The target is a YbaB/EbfC DNA-binding family protein from Cellulomonas: MRTDVWLADLQEQARRRLEDAAELQSRVAQVRATASDRSGTVTVTVDATGHLLDVQYASVGDLTPERLRTATLEAVAAARAAGDAQLVRATEGLVGAESLQDMVRGRVPEETRTALESELARYRDDAGRDAVR

The starting binder is an antibody Fv, its heavy (HC) and light (LC) chains each numbered sequentially: VH: EVQLQESGPSLVKPSQTLSLTCSVTGDSDDAGRWSWIRKFPGNKLEYMGYINYSGSTYYHPSLKSRISITRDTSKNQYYLQLNSVTTEDTATYYCARLYENYWGQGTSVTVSS VL: DIVLTQSPATLSVTPGDSVSLSCRASQSVDTILHWYQQKSHESPRLLIKYAAALQSGIPSRFSGSGSGTDFTLSINSVETEDFGMYFCQQKYGNSVTFGGGTKLEIK

Predicted starting complex, target first:
């Protein structure tokens, strides 16, 4: 197998991985979920991380502060749940979807961490062999 | 657990008023919307309207001139009135809490001479 | 008021086929679109909330997608119990409407 053909193939694979990562990041950045409380009084929009992007109110003239508070909390919870579903759907079929979902929520995916540690260990071994020679 | 049951006449003559009752049992948070939906013989669903916890109502535009939804919170009952019915109002009528996915069994109403 | 247009009106399939049902809104409903199944002599059964959130007890062969005005319900490998009517429903603001329905029937 010729070295220049093998290197070109590796470069193409690396380019494709970068394009897939950019596509995945774009899909996550596009996640918007909108939901309301059970009475339809408060409507909330969130992003993939659950960050509040917008709040809309229906007619509020007959609301008590207590009902507005509970409606707002219910709408936020519903919007965050809908956002989780949208995130799962937007990343469906892509490699590492579960790991990405964990990272969006602030966790390092276990399988990704293990794979990276494996690659780093191989690099250290290769570098050590070259240095001895 | 919340349960809903529709009741009322199964036969109504044209030009009369259809009156249905939705009776609710079990614990309920009344902070939501109480809805009426009907299914026509051709299996089409039509959302008719709701009354919410504050008494505010919404009615489908096609029914707005004939429909009234009311409630008696002390009895945990919700009422549908549909005036001036025709044979086209023949349907199965449901009450529901759509957000929580609570549905009654439905009550069949035929409008016939 | 917001009109929901479902297509096709009837979908004839053999068990094991995969299908997609379309729902289009006359104006944006963001993600506040829900999918129901109704079989003969039963009350409607909620399948999916907020375009994509599969409800508890609903088989994973059901999925939903979309936002804004275009929405899809997908059934991967239709089973005999899946035949019946499918409705989309929106609850954006004060407006609540159902689509005209898609009948899923055995070929």
């Amino acid at each position: 197998m010729r070295t220049d053909v093998w290197l070109a193939d590796l470069q193409e694979q690396a380019r494709r991985r970068l394009e897939d990562a950019a596509e995945l990041q774009s899909r996550v950045a596009q996640v918007r979920a909108t939901a309301s409380d059970r009475s339809g009084t408060v409507t909330v929009t969130v992003d993939a991380t659950g960050h509040l992007l917008d709040v809309q109110y229906a007619s509020v003239g007959d609301l008590t502060p207590e009902r507005l508070r509970t409606a707002t909390l219910e709408a936020v919870a519903a919007a965050r749940a809908a956002g989780d579903a949208q995130l799962v759907r937007a990343t469906e079929g892509l490699v590492g979807a579960e790991s990405l979902q964990d990272m969006v929520r602030g966790r390092v995916p276990e399988e990704t961490r293990t794979a990276l540690e494996s690659e780093l260990a191989r690099y250290r071994d290769d570098a050590g062999r070259d240095a001895v020679r | 657990e919340v349960q809903l049951q529709e009741s009322g006449p199964s036969l109504v003559k044209p030009s009369q008023t259809l009156s249905l009752t939705c009776s609710v049992t079990g614990d309920s948070d009344d902070a939501g919307r109480w809805s009426w939906i009907r299914k026509f013989p051709g299996n089409k669903l039509e959302y008719m309207g709701y009354i919410n916890y504050s008494g505010s109502t919404y009615y489908h535009p096609s029914l707005k001139s004939r429909i009234s939804i009311t409630r008696d919170t002390s009895k945990n009952q919700y009422y549908l009135q549909l005036n001036s019915v025709t044979t086209e109002d023949t349907a199965t009528y449901y009450c529901a809490r759509l957000y929580e996915n609570y549905w009654g069994q439905g009550t069949s109403v035929t409008v016939s001479s | 008021d917001i009109v929901l247009t479902q297509s096709p009106a009837t979908l004839s399939v053999t068990p094991g086929d995969s299908v997609s049902l379309s729902c289009r809104a006359s104006q944006s409903v963001d993600t506040i679109l829900h999918w129901y199944q109704q079989k003969s002599h039963e009350s409607p059964r909620l399948l999916i909330k907020y375009a994509a959130a599969l409800q508890s007890g609903i088989p994973s062969r059901f999925s939903g997608s979309g936002s804004g005005t275009d929405f899809t319900l997908s059934i991967n490998s239709v089973e005999t119990e899946d035949f019946g009517m499918y409705f989309c429903q929106q609850k954006y603001g004060n407006s609540v409407t159902f689509g005209g329905g898609t009948k899923l029937e055995i070929k």

All structures and binding changes here are computed predictions, not laboratory measurements.

## Trial 1: LC 32, 52, 53 and 92

With valine in place of LC Ile32, glycine for Ala52, proline for Ala53 and tryptophan for Tyr92, is predicted binding worse than for the template, the best design so far?

Yes, far worse. In the template, LC Ile32 rests on target Thr34 and LC Ala52 on target Ala85, while the other two contribute little contact. The variant has no reliable pose, and no single substitution can be blamed.

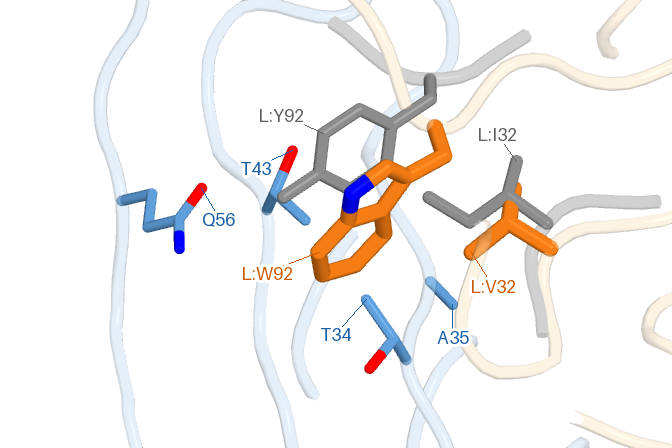
LC Trp92 and Val32 overlaid on the template's pose near target Thr34 and Ala35, with old side chains gray, new ones orange and target residues blue. Dashes in these pictures mark polar contacts in a single prediction; only those that persist from model to model count as bonds in the text.

## Trial 2: HC 53

Is tryptophan in place of HC Tyr53 predicted to enhance affinity, reduce it or leave it alone?

It sharply reduces predicted affinity. The tyrosine lies against target Ser39, Leu63 and Arg67, whereas the variant's placement is uncertain. The larger ring may not fit there.

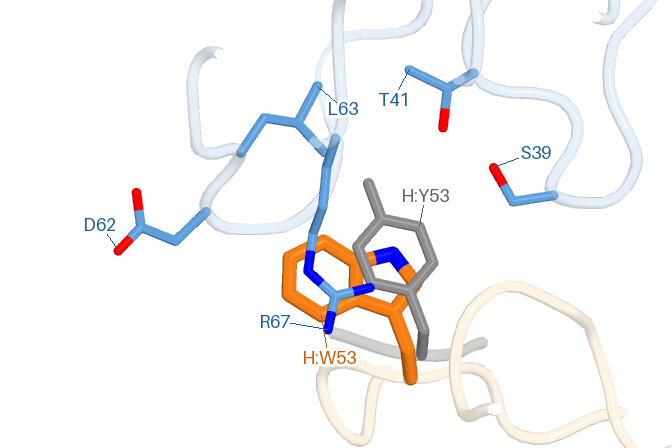
Tryptophan in place of HC Tyr53, near target Ser39, Leu63 and Arg67.

## Trial 3: HC 29

Should I expect better or worse binding with glutamate in place of HC Asp29?

Much worse, by prediction. The aspartate forms a salt bridge with Arg38 in a target loop, and the variant finds no dependable pose. Glutamate keeps the charge, so side-chain length probably matters.

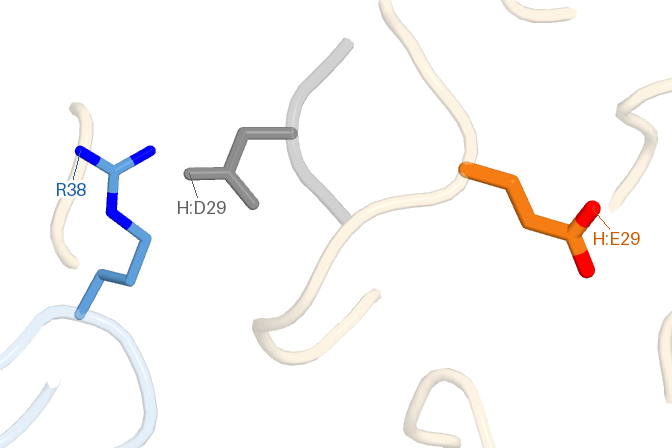
HC Glu29 overlaid on the template's pose beside target Arg38.

## Trial 4: HC 32

Does arginine in place of HC Gly32 hurt binding?

Yes, predicted binding falls steeply. The glycine only grazes target Arg38 and Ser39, and the variant cannot be placed confidently. Arginine may crowd this loop and repel its Arg38.

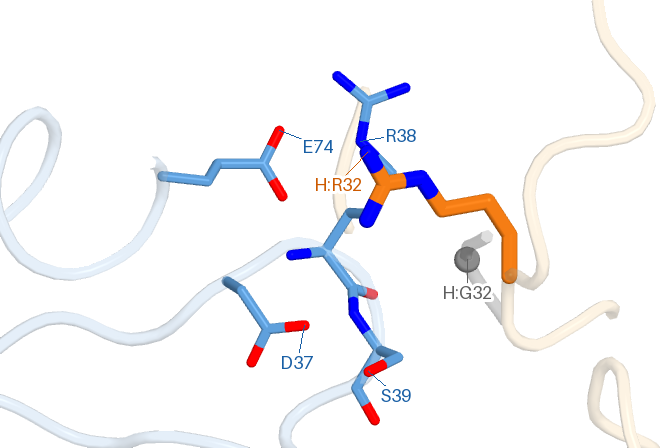
HC Arg32 overlaid on the template's pose near target Arg38 and Ser39.

## Trial 5: LC 31 and 50

Is a variant with glycine in place of LC Thr31 and phenylalanine for Tyr50 worse at binding than the template?

Yes, it is predicted to be far worse, with no trustworthy pose. LC Thr31 and Tyr50 hydrogen-bond to the target strand's backbone at Thr34 and Ser36, respectively. The threonine also touches target Ala33 and Gln86, the tyrosine Ala35 and Ala82. Both substitutions remove a hydroxyl, so lost hydrogen bonds are a plausible cause.

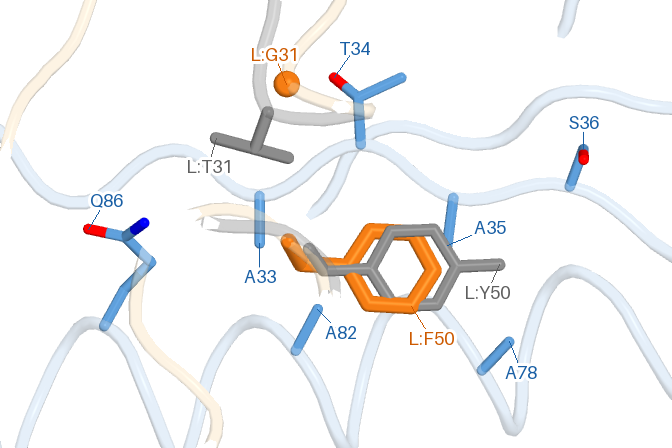
LC Gly31 and Phe50 overlaid on the template's pose near target Thr34, Ser36 and Ala82.

## Trial 6: LC 31, 32, 50 and 92

How would you categorise glutamate in place of LC Thr31, with leucine for Ile32, glycine for Tyr50 and methionine for Tyr92?

Strongly affinity-reducing in the prediction, which settles on no pose. The same two strand-binding residues are replaced, and glycine also gives up the ring that covers target Ala35 and Ala82. The leucine and methionine cannot be judged separately.

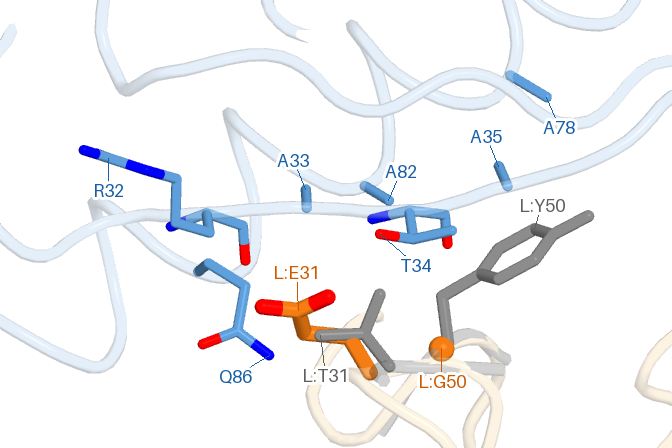
LC Glu31 and Gly50 overlaid on the template's pose near target Thr34, Ala35 and Ala82.

## Trial 7: HC 31 and LC 32

I'm considering aspartate in place of HC Ala31, plus phenylalanine for LC Ile32. Would that bind better or worse?

Worse; predicted binding drops heavily. HC Ala31 sits against target Arg38 and LC Ile32 against target Thr34, but the variant's contacts are unresolved. The new charge or the bulky ring could be responsible.

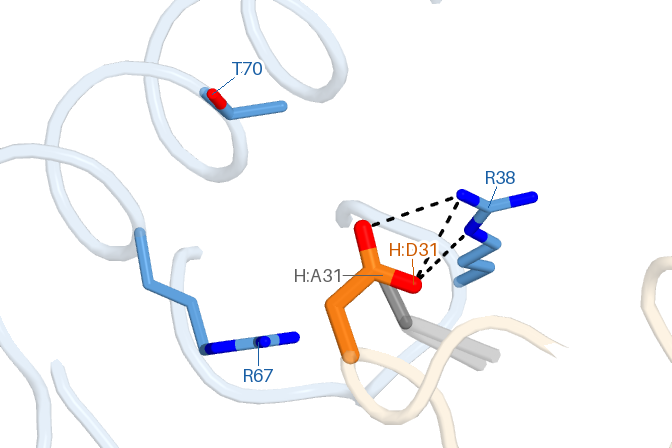
Aspartate in place of HC Ala31, near target Arg38, Arg67 and Thr70.

## Trial 8: HC 99

Does glutamate in place of HC Tyr99 hurt binding?

No, it is predicted to help. The tyrosine touches target Asp37, Arg38 and Glu74, while glutamate keeps only Arg38. No new salt bridge appears, but negative charge may suit that arginine, especially with the binder's own HC Arg97 close by. This variant becomes the template.

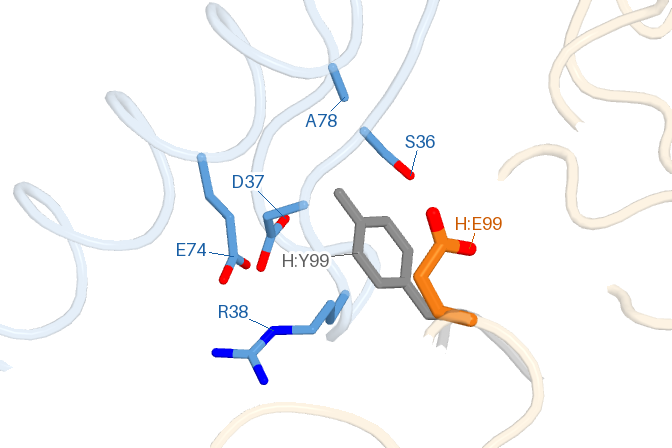
Glutamate in place of HC Tyr99, near target Asp37, Arg38 and Glu74.

## Trial 9: LC 30 and 53

Is binding worse than the template's with glutamate in place of LC Asp30 and valine for Ala53?

No, it is predicted to be far better. LC Asp30 merely rests on target Thr34, whereas the longer glutamate also hydrogen-bonds to it. LC Ala53 scarcely reaches target Ala85, whereas valine nestles against Ala82, a natural nonpolar partner on the same helix. LC Lys91 also gains a hydrogen bond to target Ser36. Either substitution could drive the gain, and both enter the template.

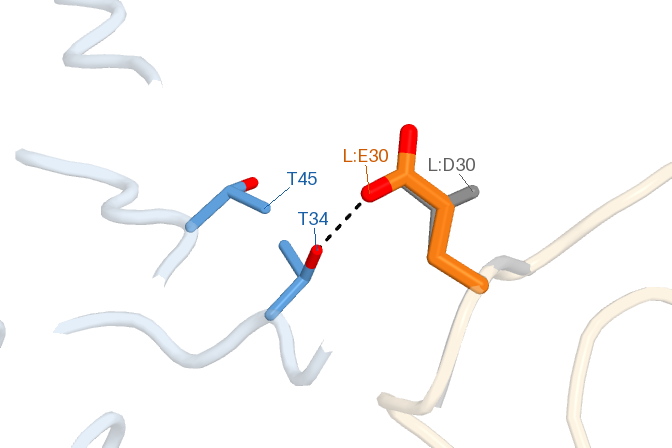
Glutamate in place of LC Asp30, near target Thr34 and Thr45.

## Trial 10: HC 31

Is asparagine in place of HC Ala31 affinity-enhancing, affinity-reducing or neutral?

About neutral, as modelled. Asparagine keeps the backbone hydrogen bond that alanine now makes with target Ser39 and adds a bond to target Arg67, while HC Tyr53 gains contact with Ser39. The additions may only repay the cost of shedding water from a polar group. The template keeps alanine.

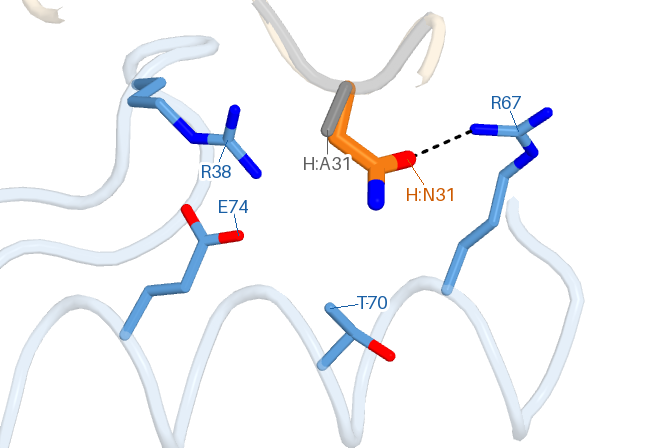
Asparagine in place of HC Ala31, near target Arg38 and Arg67.

## Trial 11: HC 53 and 101, LC 32 and 96

Suppose I order aspartate in place of both HC Tyr53 and HC Asn101, with leucine for LC Ile32 and isoleucine for LC Val96. Will it bind better or worse?

Better; predicted binding improves. Where the tyrosine leans on target Arg67, HC Asp53 forms a salt bridge, and HC Asp30 loses its own bridge to that arginine. LC Leu32 keeps isoleucine's contact with target Thr34 and adds Ala35, while LC Ser65 regains contact with target Arg89. HC 101 and LC 96 make no lasting contact before or after. Charge pairing and closer packing may both contribute, though neither is isolated. All four join the template.

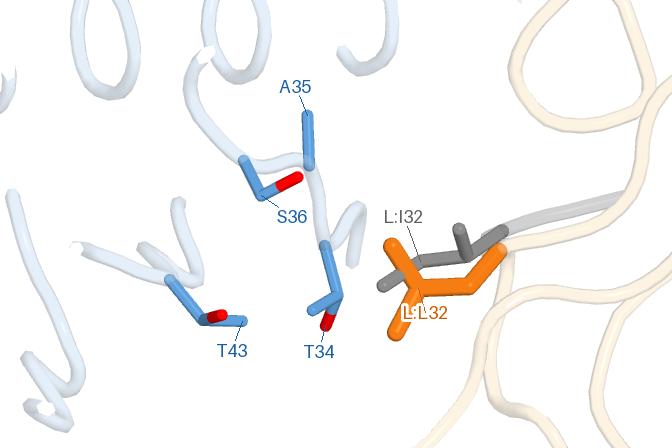
Leucine in place of LC Ile32, near target Thr34, Ala35 and Ser36.

## Trial 12: LC 50 and 52

Does valine in place of both LC Tyr50 and LC Ala52 hurt binding?

Yes, severely in the prediction, leaving the pose uncertain. LC Tyr50 spans target Ala35, Ala78 and Ala82 and bonds to the Ser36 backbone; valine has neither that reach nor a hydroxyl. The second valine may crowd target Ala85, which LC Ala52 already touches.

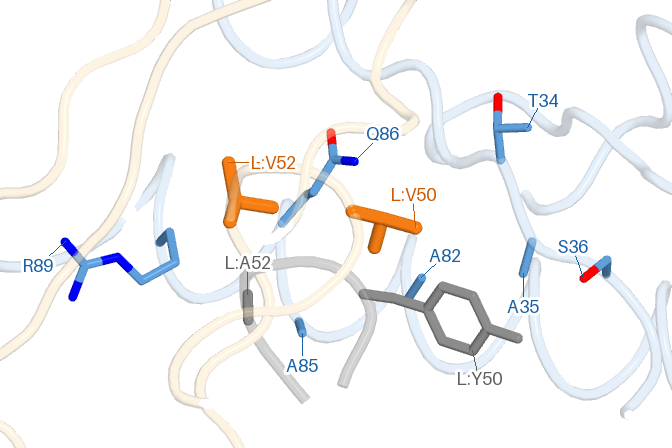
LC Val50 and Val52 overlaid on the template's pose near target Ser36, Ala82 and Ala85.

## Trial 13: HC 32, 33 and 52, LC 91

With tryptophan in place of HC Gly32, glutamine for HC Arg33, valine for HC Asn52 and aspartate for LC Lys91, is binding worse than the template's?

Yes, far worse by prediction, and no convincing pose emerges. In the template, HC Arg33 hydrogen-bonds to the target's Ser39 backbone and LC Lys91 to its Ser36, while HC Gly32 and Asn52 brush Ser39. Losing those bonds could explain the drop, as could bulk at HC 32, echoing trial 4.

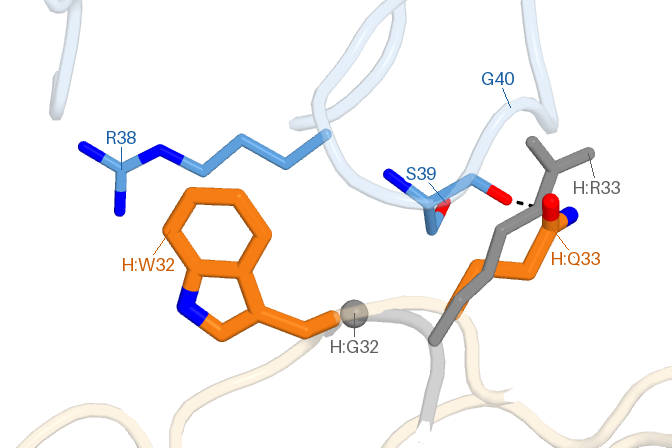
HC Trp32 and Gln33 overlaid on the template's pose near target Arg38, Ser39 and Gly40.

## Trial 14: HC 30

How does tyrosine in place of HC Asp30 rate for affinity?

It is predicted to be strongly affinity-reducing. Neither residue holds a consistent contact with the target here, so the contacts do not explain the drop. The template is unchanged.

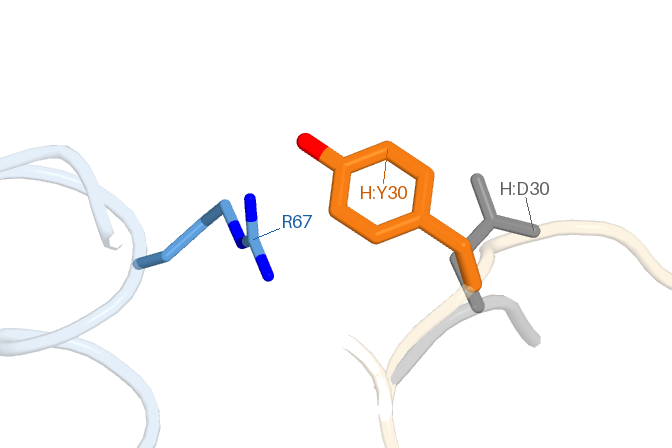
Tyrosine in place of HC Asp30, near target Arg67.

## What the target wants

The best design comes from trial 11. It carries HC Asp53, Glu99 and Asp101 with LC Glu30, Leu32, Val53 and Ile96, and is confidently modelled, with far better predicted binding than the starting design: VH: EVQLQESGPSLVKPSQTLSLTCSVTGDSDDAGRWSWIRKFPGNKLEYMGYINDSGSTYYHPSLKSRISITRDTSKNQYYLQLNSVTTEDTATYYCARLEEDYWGQGTSVTVSS VL: DIVLTQSPATLSVTPGDSVSLSCRASQSVETLLHWYQQKSHESPRLLIKYAAVLQSGIPSRFSGSGSGTDFTLSINSVETEDFGMYFCQQKYGNSITFGGGTKLEIK

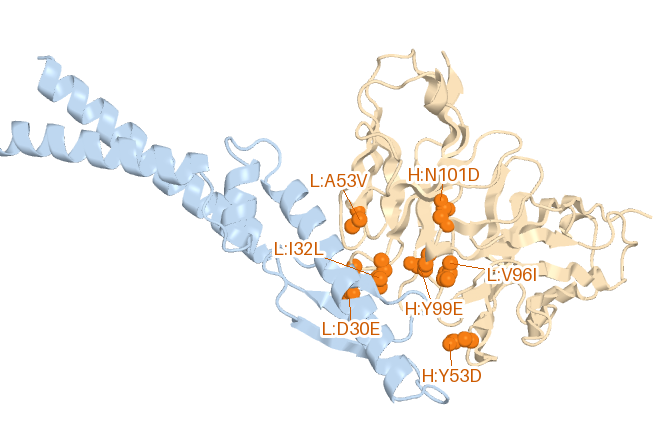
The final complex, target pale blue and binder pale orange, with side chains that differ from the start as orange spheres.

The predictions favor acidic side chains facing the target's arginines: HC Asp29, Glu99 and Glu100 around Arg38, and HC Asp53 at Arg67. Along the target's Thr34 to Gly40 stretch, they favor hydrogen-bonding residues: LC Glu30, Thr31, Tyr50, Lys91 and Asn94, and HC Arg33. Nonpolar packing completes the interface, with LC Leu32 on the target strand, and the LC Tyr50 ring and compact LC Ala52 and Val53 against the helix alanines.

They disfavor glutamate at HC 29, tyrosine at HC 30, large side chains at HC 32 and tryptophan at HC 53. Every variant replacing LC Thr31 or Tyr50 also has much weaker predicted binding, though always alongside other substitutions, so the cautious choice is to keep both.